Nanobody variants against a DUF1876 protein

The target is a DUF1876 domain-containing protein from Pseudomonadota. Its site comprises a helical face, a nearby strand and loop segments, including the N-terminus.

Target sequence: MPFHPYADEAATLRIGELTAENRLDRVSLHGSLDLTRDRAGLDRARRLKGLVDAALAVLEAEADRLPEAVETGGNTDSVRNPFG

Starting nanobody: EVQLVESGGGLVQPGGSLRLSCAASGFTISYVLTSWVRQAPGKGLEWIGRITLLGVTSYNPSLKSLVTISRDNSKNTLYLQMNSLRAEDTATYYCATLQLDDDTFKPVNYWGQGTTVTVSS

The predicted pose of the binder on its target:
């Protein structure tokens, strides 16, 4: 399944025990990843670099248009109550 | 399979206009960065511009006044509008996209075959 950074809210990919989850406003990385000093570690490092390079390409292409920050995605039952 | 097919090239007189198309298949064009690049005979590649997932365009400063990149998501097609063409704009024009390979997760540049524009007086 293709992983196109920031293109959808559904794609995931996995490198070892590290999971990348795609969203329109972020790519979330969670879990762990050992970059061991062996062939498997080399492969995992290359895959991680590929993921980061793909995300960076999008961010750099939009650099002049990026907001300073995205909103934190805390959708709890608390709501903003400026006067209330 | 990821494919890009350029079309719309041909012979045009100096001062004329031309719109090139890049039809994408095997992926959704609005999910990725897509670029236009050209190569004049005997010259290296020259970057024209790109369009992002959100529709943000950026252009080579030397070409910015002559070109416009757009995208029609319903046709999965990228466009390059060129105006005020000069003999030096004679080139093969390519569209290209950078994507992660599904199996290796390495970044791969996919290119179309190109479409040739000849500007001749």
């Amino acid at each position: 399944m293709p992983f196109h950074p920031y293109a959808d809210e559904a794609a995931t990919l996995r490198i070892g025990e590290l999971t990348a989850e795609n969203r329109l406003d972020r790519v979330s990385l969670h879990g762990s990843l050992d970059l061991t000093r062996d062939r498997a570690g080399l492969d995992r490092a290359r895959r991680l670099k590929g993921l980061v390079d793909a995300a960076l390409a999008v961010l750099e292409a939009e650099a002049d248009r990026l907001p300073e920050a995205v909103e934190t995605g805390g959708n709890t039952d608390s709501v903003r109550n400026p006067f209330g | 399979e990821v494919q890009l097919v350029e079309s719309g090239g041909g012979l045009v007189q100096p001062g004329g206009s031309l719109r090139l198309s890049c039809a994408a298949s095997g992926f959704t064009i609005s999910y990725v960065l897509t670029s236009w690049v050209r190569q004049a005979p005997g010259k290296g590649l020259e970057w024209i511009g790109r369009i992002t997932l959100l529709g943000v365009t950026s252009y080579n400063p030397s070409l910015k006044s002559l070109v416009t990149i757009s995208r029609d998501n319903s046709k999965n097609t990228l466009y390059l509008q060129m105006n005020s063409l000069r003999a030096e704009d004679t080139a093969t024009y390519y569209c290209a996209t950078l994507q992660l390979d599904d199996d290796t997760f390495k970044p791969v540049n996919y290119w179309g075959q190109g479409t040739t524009v000849t500007v001749s007086s």

All structures and binding changes here are computational predictions, not experimental observations. Numbering is sequential along each chain, rather than by an antibody scheme. Mutations are always in the binder, and each variant is compared with its parent, the best design so far.

Problem: What does p.Tyr31Ile + p.Leu53Tyr, spanning binding loops CDR1 and CDR2, do?

Solution: It is predicted to bind worse. In the parent, Tyr31 touches target His4 and Ala7, while Leu53 meets target Tyr6, Ala7 and Val58. The variant cannot be placed reliably, and either mutation could be responsible.

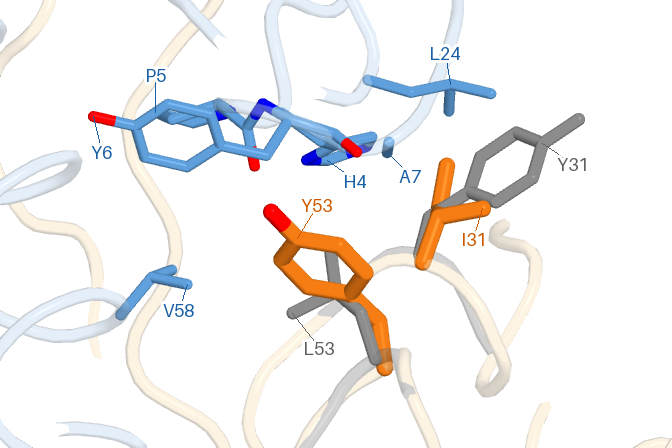
Mutations p.Tyr31Ile + p.Leu53Tyr overlaid on the parent's pose near target His4 and Val58, with old side chains gray, new ones orange and target residues blue. In every panel, a dashed line is a polar contact in that particular model; the text goes by what most predictions agree on, which may be fewer bonds.

Problem: How does p.Arg50Val + p.Leu53Val fare in CDR2?

Solution: The calculation disfavors it. Binder Arg50 rests against target Ala61 in the parent. Shortening both side chains may withdraw them from the helix, but no dependable pose confirms this.

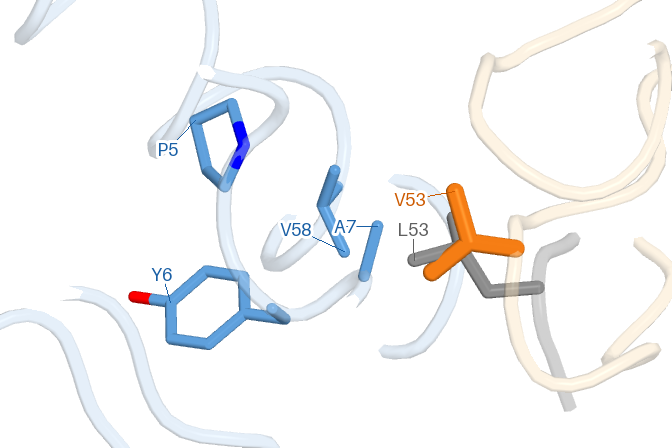
Mutation p.Leu53Val beside target Tyr6, Ala7 and Val58.

Problem: What follows from p.Thr52Leu in CDR2?

Solution: Predicted binding weakens. Binder Thr52 touches target Ala61 and hydrogen-bonds to target Glu62. Leucine removes the hydroxyl and adds bulk, so crowding is plausible, although its placement is uncertain.

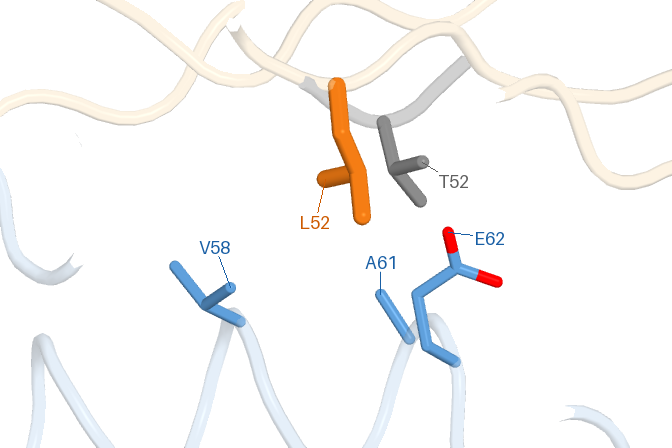
Mutation p.Thr52Leu near target Ala61 and Glu62.

Problem: Moving to CDR3, what about p.Pro107Val?

Solution: The modelled interface improves, and this variant becomes the parent. Proline touches target Gly50; valine instead meets target Asp53 and Ala54, though binder Leu100 loses contact with target Leu51. A branched nonpolar side chain may fit this stretch of helix better.

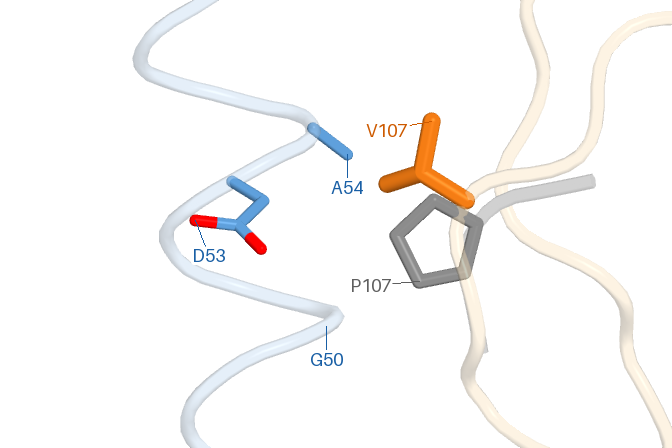
Mutation p.Pro107Val with target Gly50, Asp53 and Ala54.

Problem: How does CDR2 respond to p.Ser58Leu?

Solution: The variant is predicted to bind far worse. Binder Ser58 only grazes target Ala61, and the variant has no trustworthy pose, so the contacts do not explain the loss.

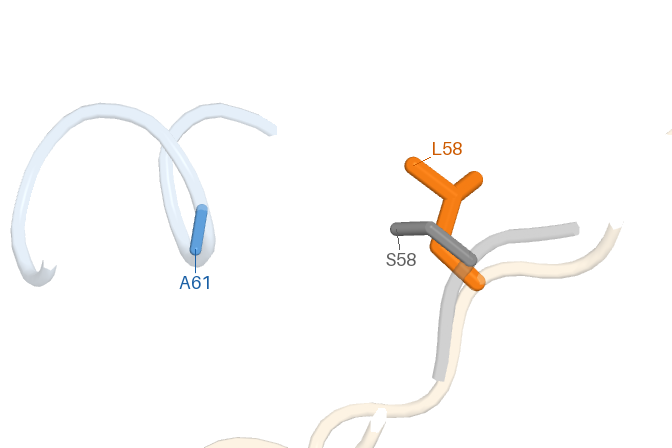
Mutation p.Ser58Leu beside target Ala61.

Problem: What happens with p.Tyr31Phe + p.Leu53Phe in CDR1 and CDR2?

Solution: Binding is much less likely, by the model. Binder position 31 loses a hydroxyl, while position 53 gains a ring where leucine meets the target's N-terminal loop and helix. With no reliable pose, this pair cannot separate their effects.

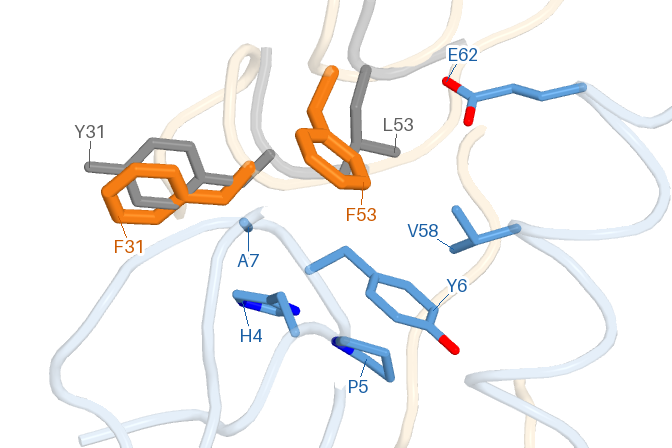
Mutations p.Tyr31Phe + p.Leu53Phe near target His4, Ala7 and Val58.

Problem: How does p.Thr52Arg compare with the parent?

Solution: It is strongly disfavored by the calculation. Arginine could in principle replace threonine's hydrogen bond to target Glu62 with a salt bridge, but no convincing pose emerges. As with leucine, space may be limiting.

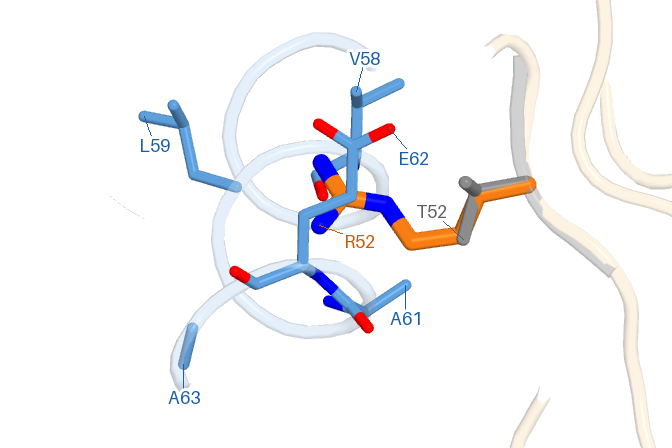
Mutation p.Thr52Arg overlaid on the parent's pose near target Ala61 and Glu62.

Problem: What comes of p.Leu33Tyr + p.Thr52His in CDR1 and CDR2?

Solution: The modelled interface deteriorates sharply. In the parent, Leu33 lies against target Ala57, Val58 and Ala61, and Thr52 shares that last contact. Two rings may crowd this helical surface, but the geometry is unresolved and neither mutation is isolated.

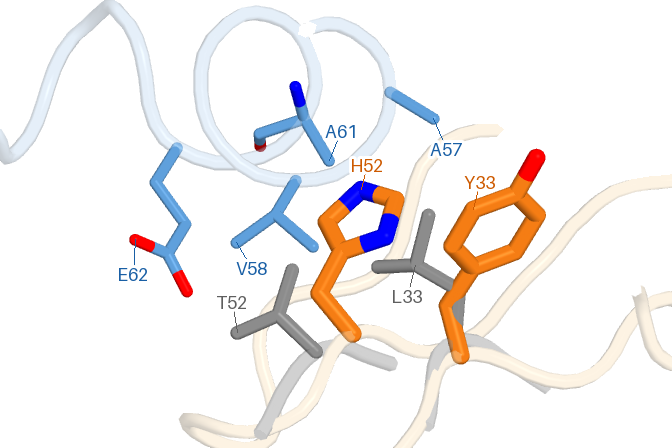
Mutations p.Leu33Tyr + p.Thr52His by target Ala57, Val58, Ala61 and Glu62.

Problem: What does p.Asp102Val do in CDR3?

Solution: It is predicted to bind more tightly and is carried forward. Aspartate touches only target Pro2, whereas valine also reaches target Phe3 and Leu13. Binder Leu100 regains target Leu51. This greasy patch probably suits a nonpolar group better than a carboxylate, which is costly to strip of water.

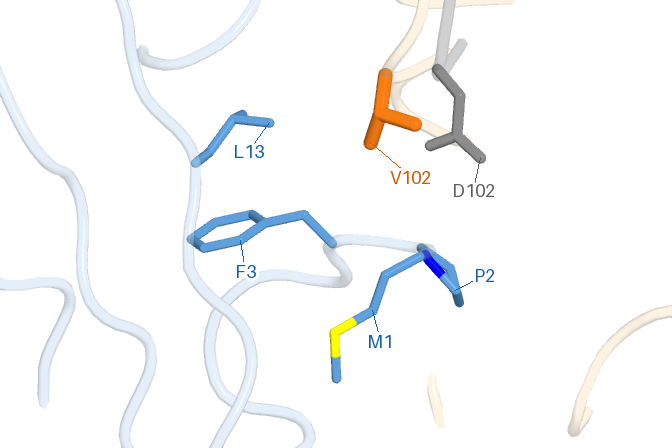
Mutation p.Asp102Val among target Pro2, Phe3 and Leu13.

Problem: And p.Leu100Val, in the same loop?

Solution: Much weaker binding is predicted. The parent's Leu100 reaches target Gly50, Leu51 and Ala54. Valine is also nonpolar but shorter, so it may leave a gap, an inference without a reliable pose behind it.

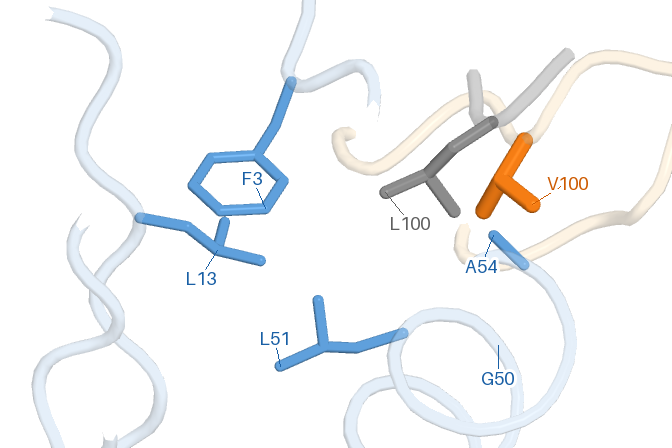
Mutation p.Leu100Val near target Gly50, Leu51 and Ala54.

Problem: How does p.Leu53Trp + p.Phe105Glu, across CDR2 and CDR3, turn out?

Solution: The calculation heavily disfavors it and finds no clear pose. In the parent, Leu53 touches target Ala7 and Val58, while Phe105 covers target Leu13, Ile15 and Arg47. Tryptophan may be too bulky, glutamate too polar, or both.

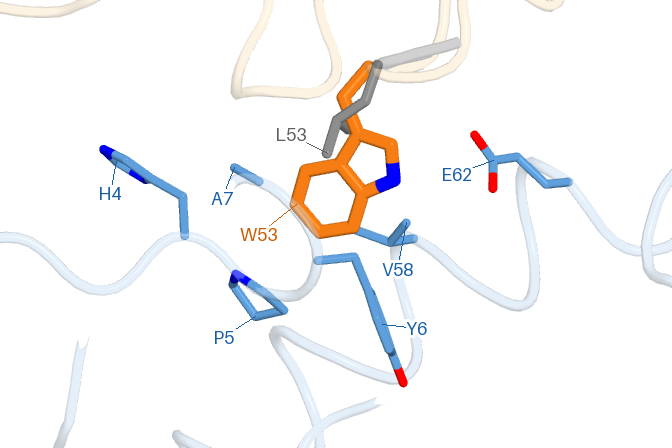
Mutation p.Leu53Trp overlaid on the parent's pose near target Ala7 and Val58.

Problem: What about p.Thr52Ala + p.Leu100Phe, in those same loops?

Solution: This variant is predicted to bind better and becomes the parent. Binder Phe100 keeps leucine's contacts and adds target Phe3 and Leu13, bridging helix, loop and strand. Binder Ala52 still touches target Glu62, but loses the hydrogen bond and the contact with target Ala61. The backbones of binder Leu53 and Leu54 now hydrogen-bond to that glutamate. Meanwhile, binder Gln99 leaves target His4, and binder Val102 leaves target Leu13. Fuller packing and a resettled CDR2 may both help; neither mutation earns sole credit.

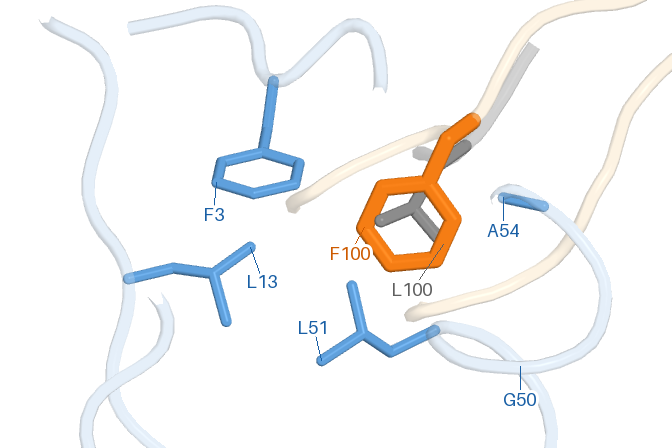
Mutation p.Leu100Phe among target Phe3, Leu13, Gly50, Leu51 and Ala54.

Problem: What is the effect of p.Val56Trp in CDR2?

Solution: Predicted binding is about unchanged, so the parent stays. Both side chains touch target Arg65. With tryptophan, binder Leu53 and Leu54 lose their backbone hydrogen bonds to target Glu62, and Leu54 its packing there. The larger ring may compensate.

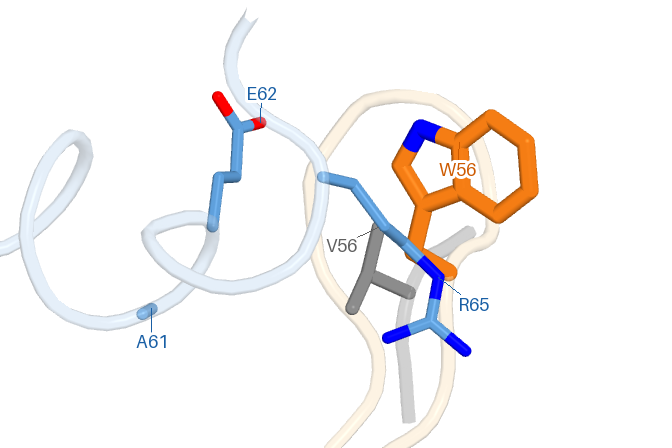
Mutation p.Val56Trp near target Glu62 and Arg65.

Problem: What does p.Tyr31Phe do alone?

Solution: The modelled interface holds about level, and the parent is retained. Either ring touches target His4 and Ala7, so the hydroxyl seems dispensable. This points to p.Leu53Phe as the liability in the earlier pair, although the parent has since changed.

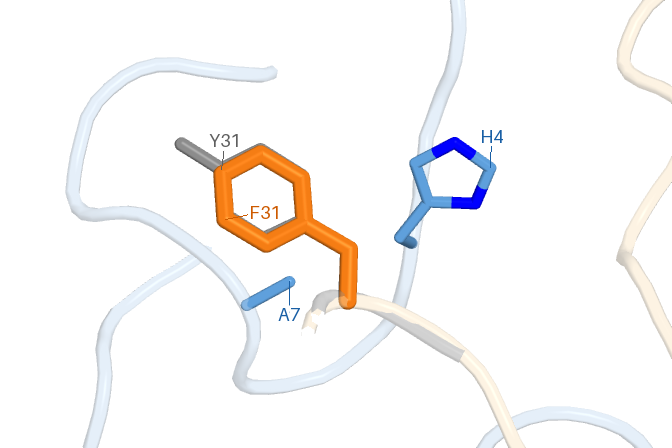
Mutation p.Tyr31Phe beside target His4 and Ala7.

Problem: How does p.Phe105His fare in CDR3?

Solution: By the model, it is far less likely to bind. Phenylalanine covers target Leu13, Ile15 and Arg47, while histidine cannot be placed with confidence. Like the glutamate variant, this suggests that the strand prefers a nonpolar partner.

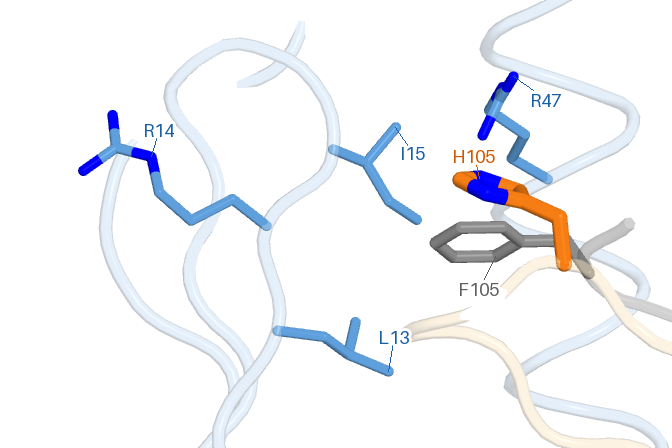
Mutation p.Phe105His overlaid on the parent's pose near target Leu13, Ile15 and Arg47.

Problem: What results from p.Arg50Asn + p.Leu53Ile in CDR2?

Solution: It is predicted to bind much more weakly. Asparagine scarcely reaches target Ala61, where arginine rests. Isoleucine retains target Tyr6, Ala7 and Val58 but loses the backbone hydrogen bond to target Glu62, against which binder Leu54 also stops packing. Shorter reach, altered branching or both may be responsible.

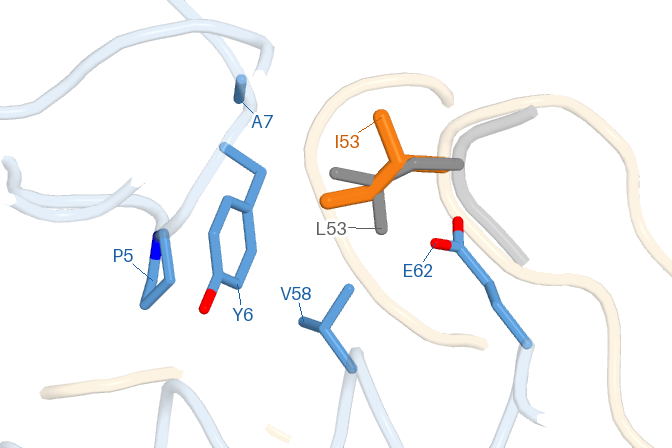
Mutation p.Leu53Ile with target Tyr6, Ala7, Val58 and Glu62.

The best design overall carries p.Thr52Ala + p.Leu100Phe + p.Asp102Val + p.Pro107Val. It has a confidently modelled interface and is predicted to bind far better than the start.

Final sequence: EVQLVESGGGLVQPGGSLRLSCAASGFTISYVLTSWVRQAPGKGLEWIGRIALLGVTSYNPSLKSLVTISRDNSKNTLYLQMNSLRAEDTATYYCATLQFDVDTFKVVNYWGQGTTVTVSS

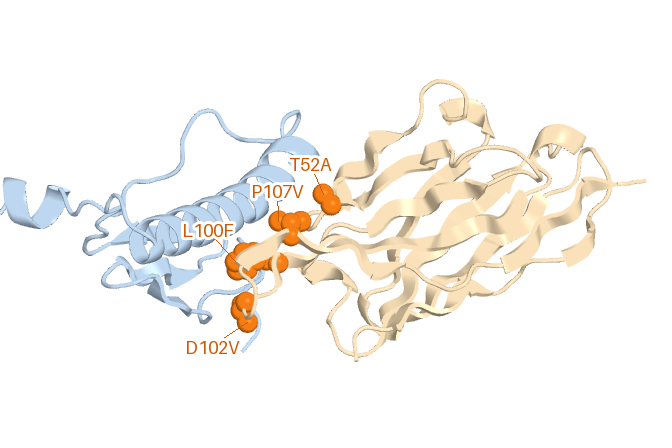
The final complex, with the target pale blue, the binder pale orange and side chains differing from the start as orange spheres.

Against this target, the predictions favor a nonpolar CDR3 face: Phe100 spanning helix, strand and loop, Val102 on target Pro2 and Phe3, Phe105 over the strand, and Val107 on the helix. In CDR1, they accept tyrosine or phenylalanine at 31, alongside Leu33. In CDR2, they favor a small residue at 52 and keeping Arg50 and Leu53, with backbone hydrogen bonds to target Glu62, though the evidence for binder positions 33, 50 and 53 comes only from paired mutations. They disfavor a binder with bulk at 52, leucine at 58, a shorter side chain at 100, aspartate at 102 or a polar residue at 105.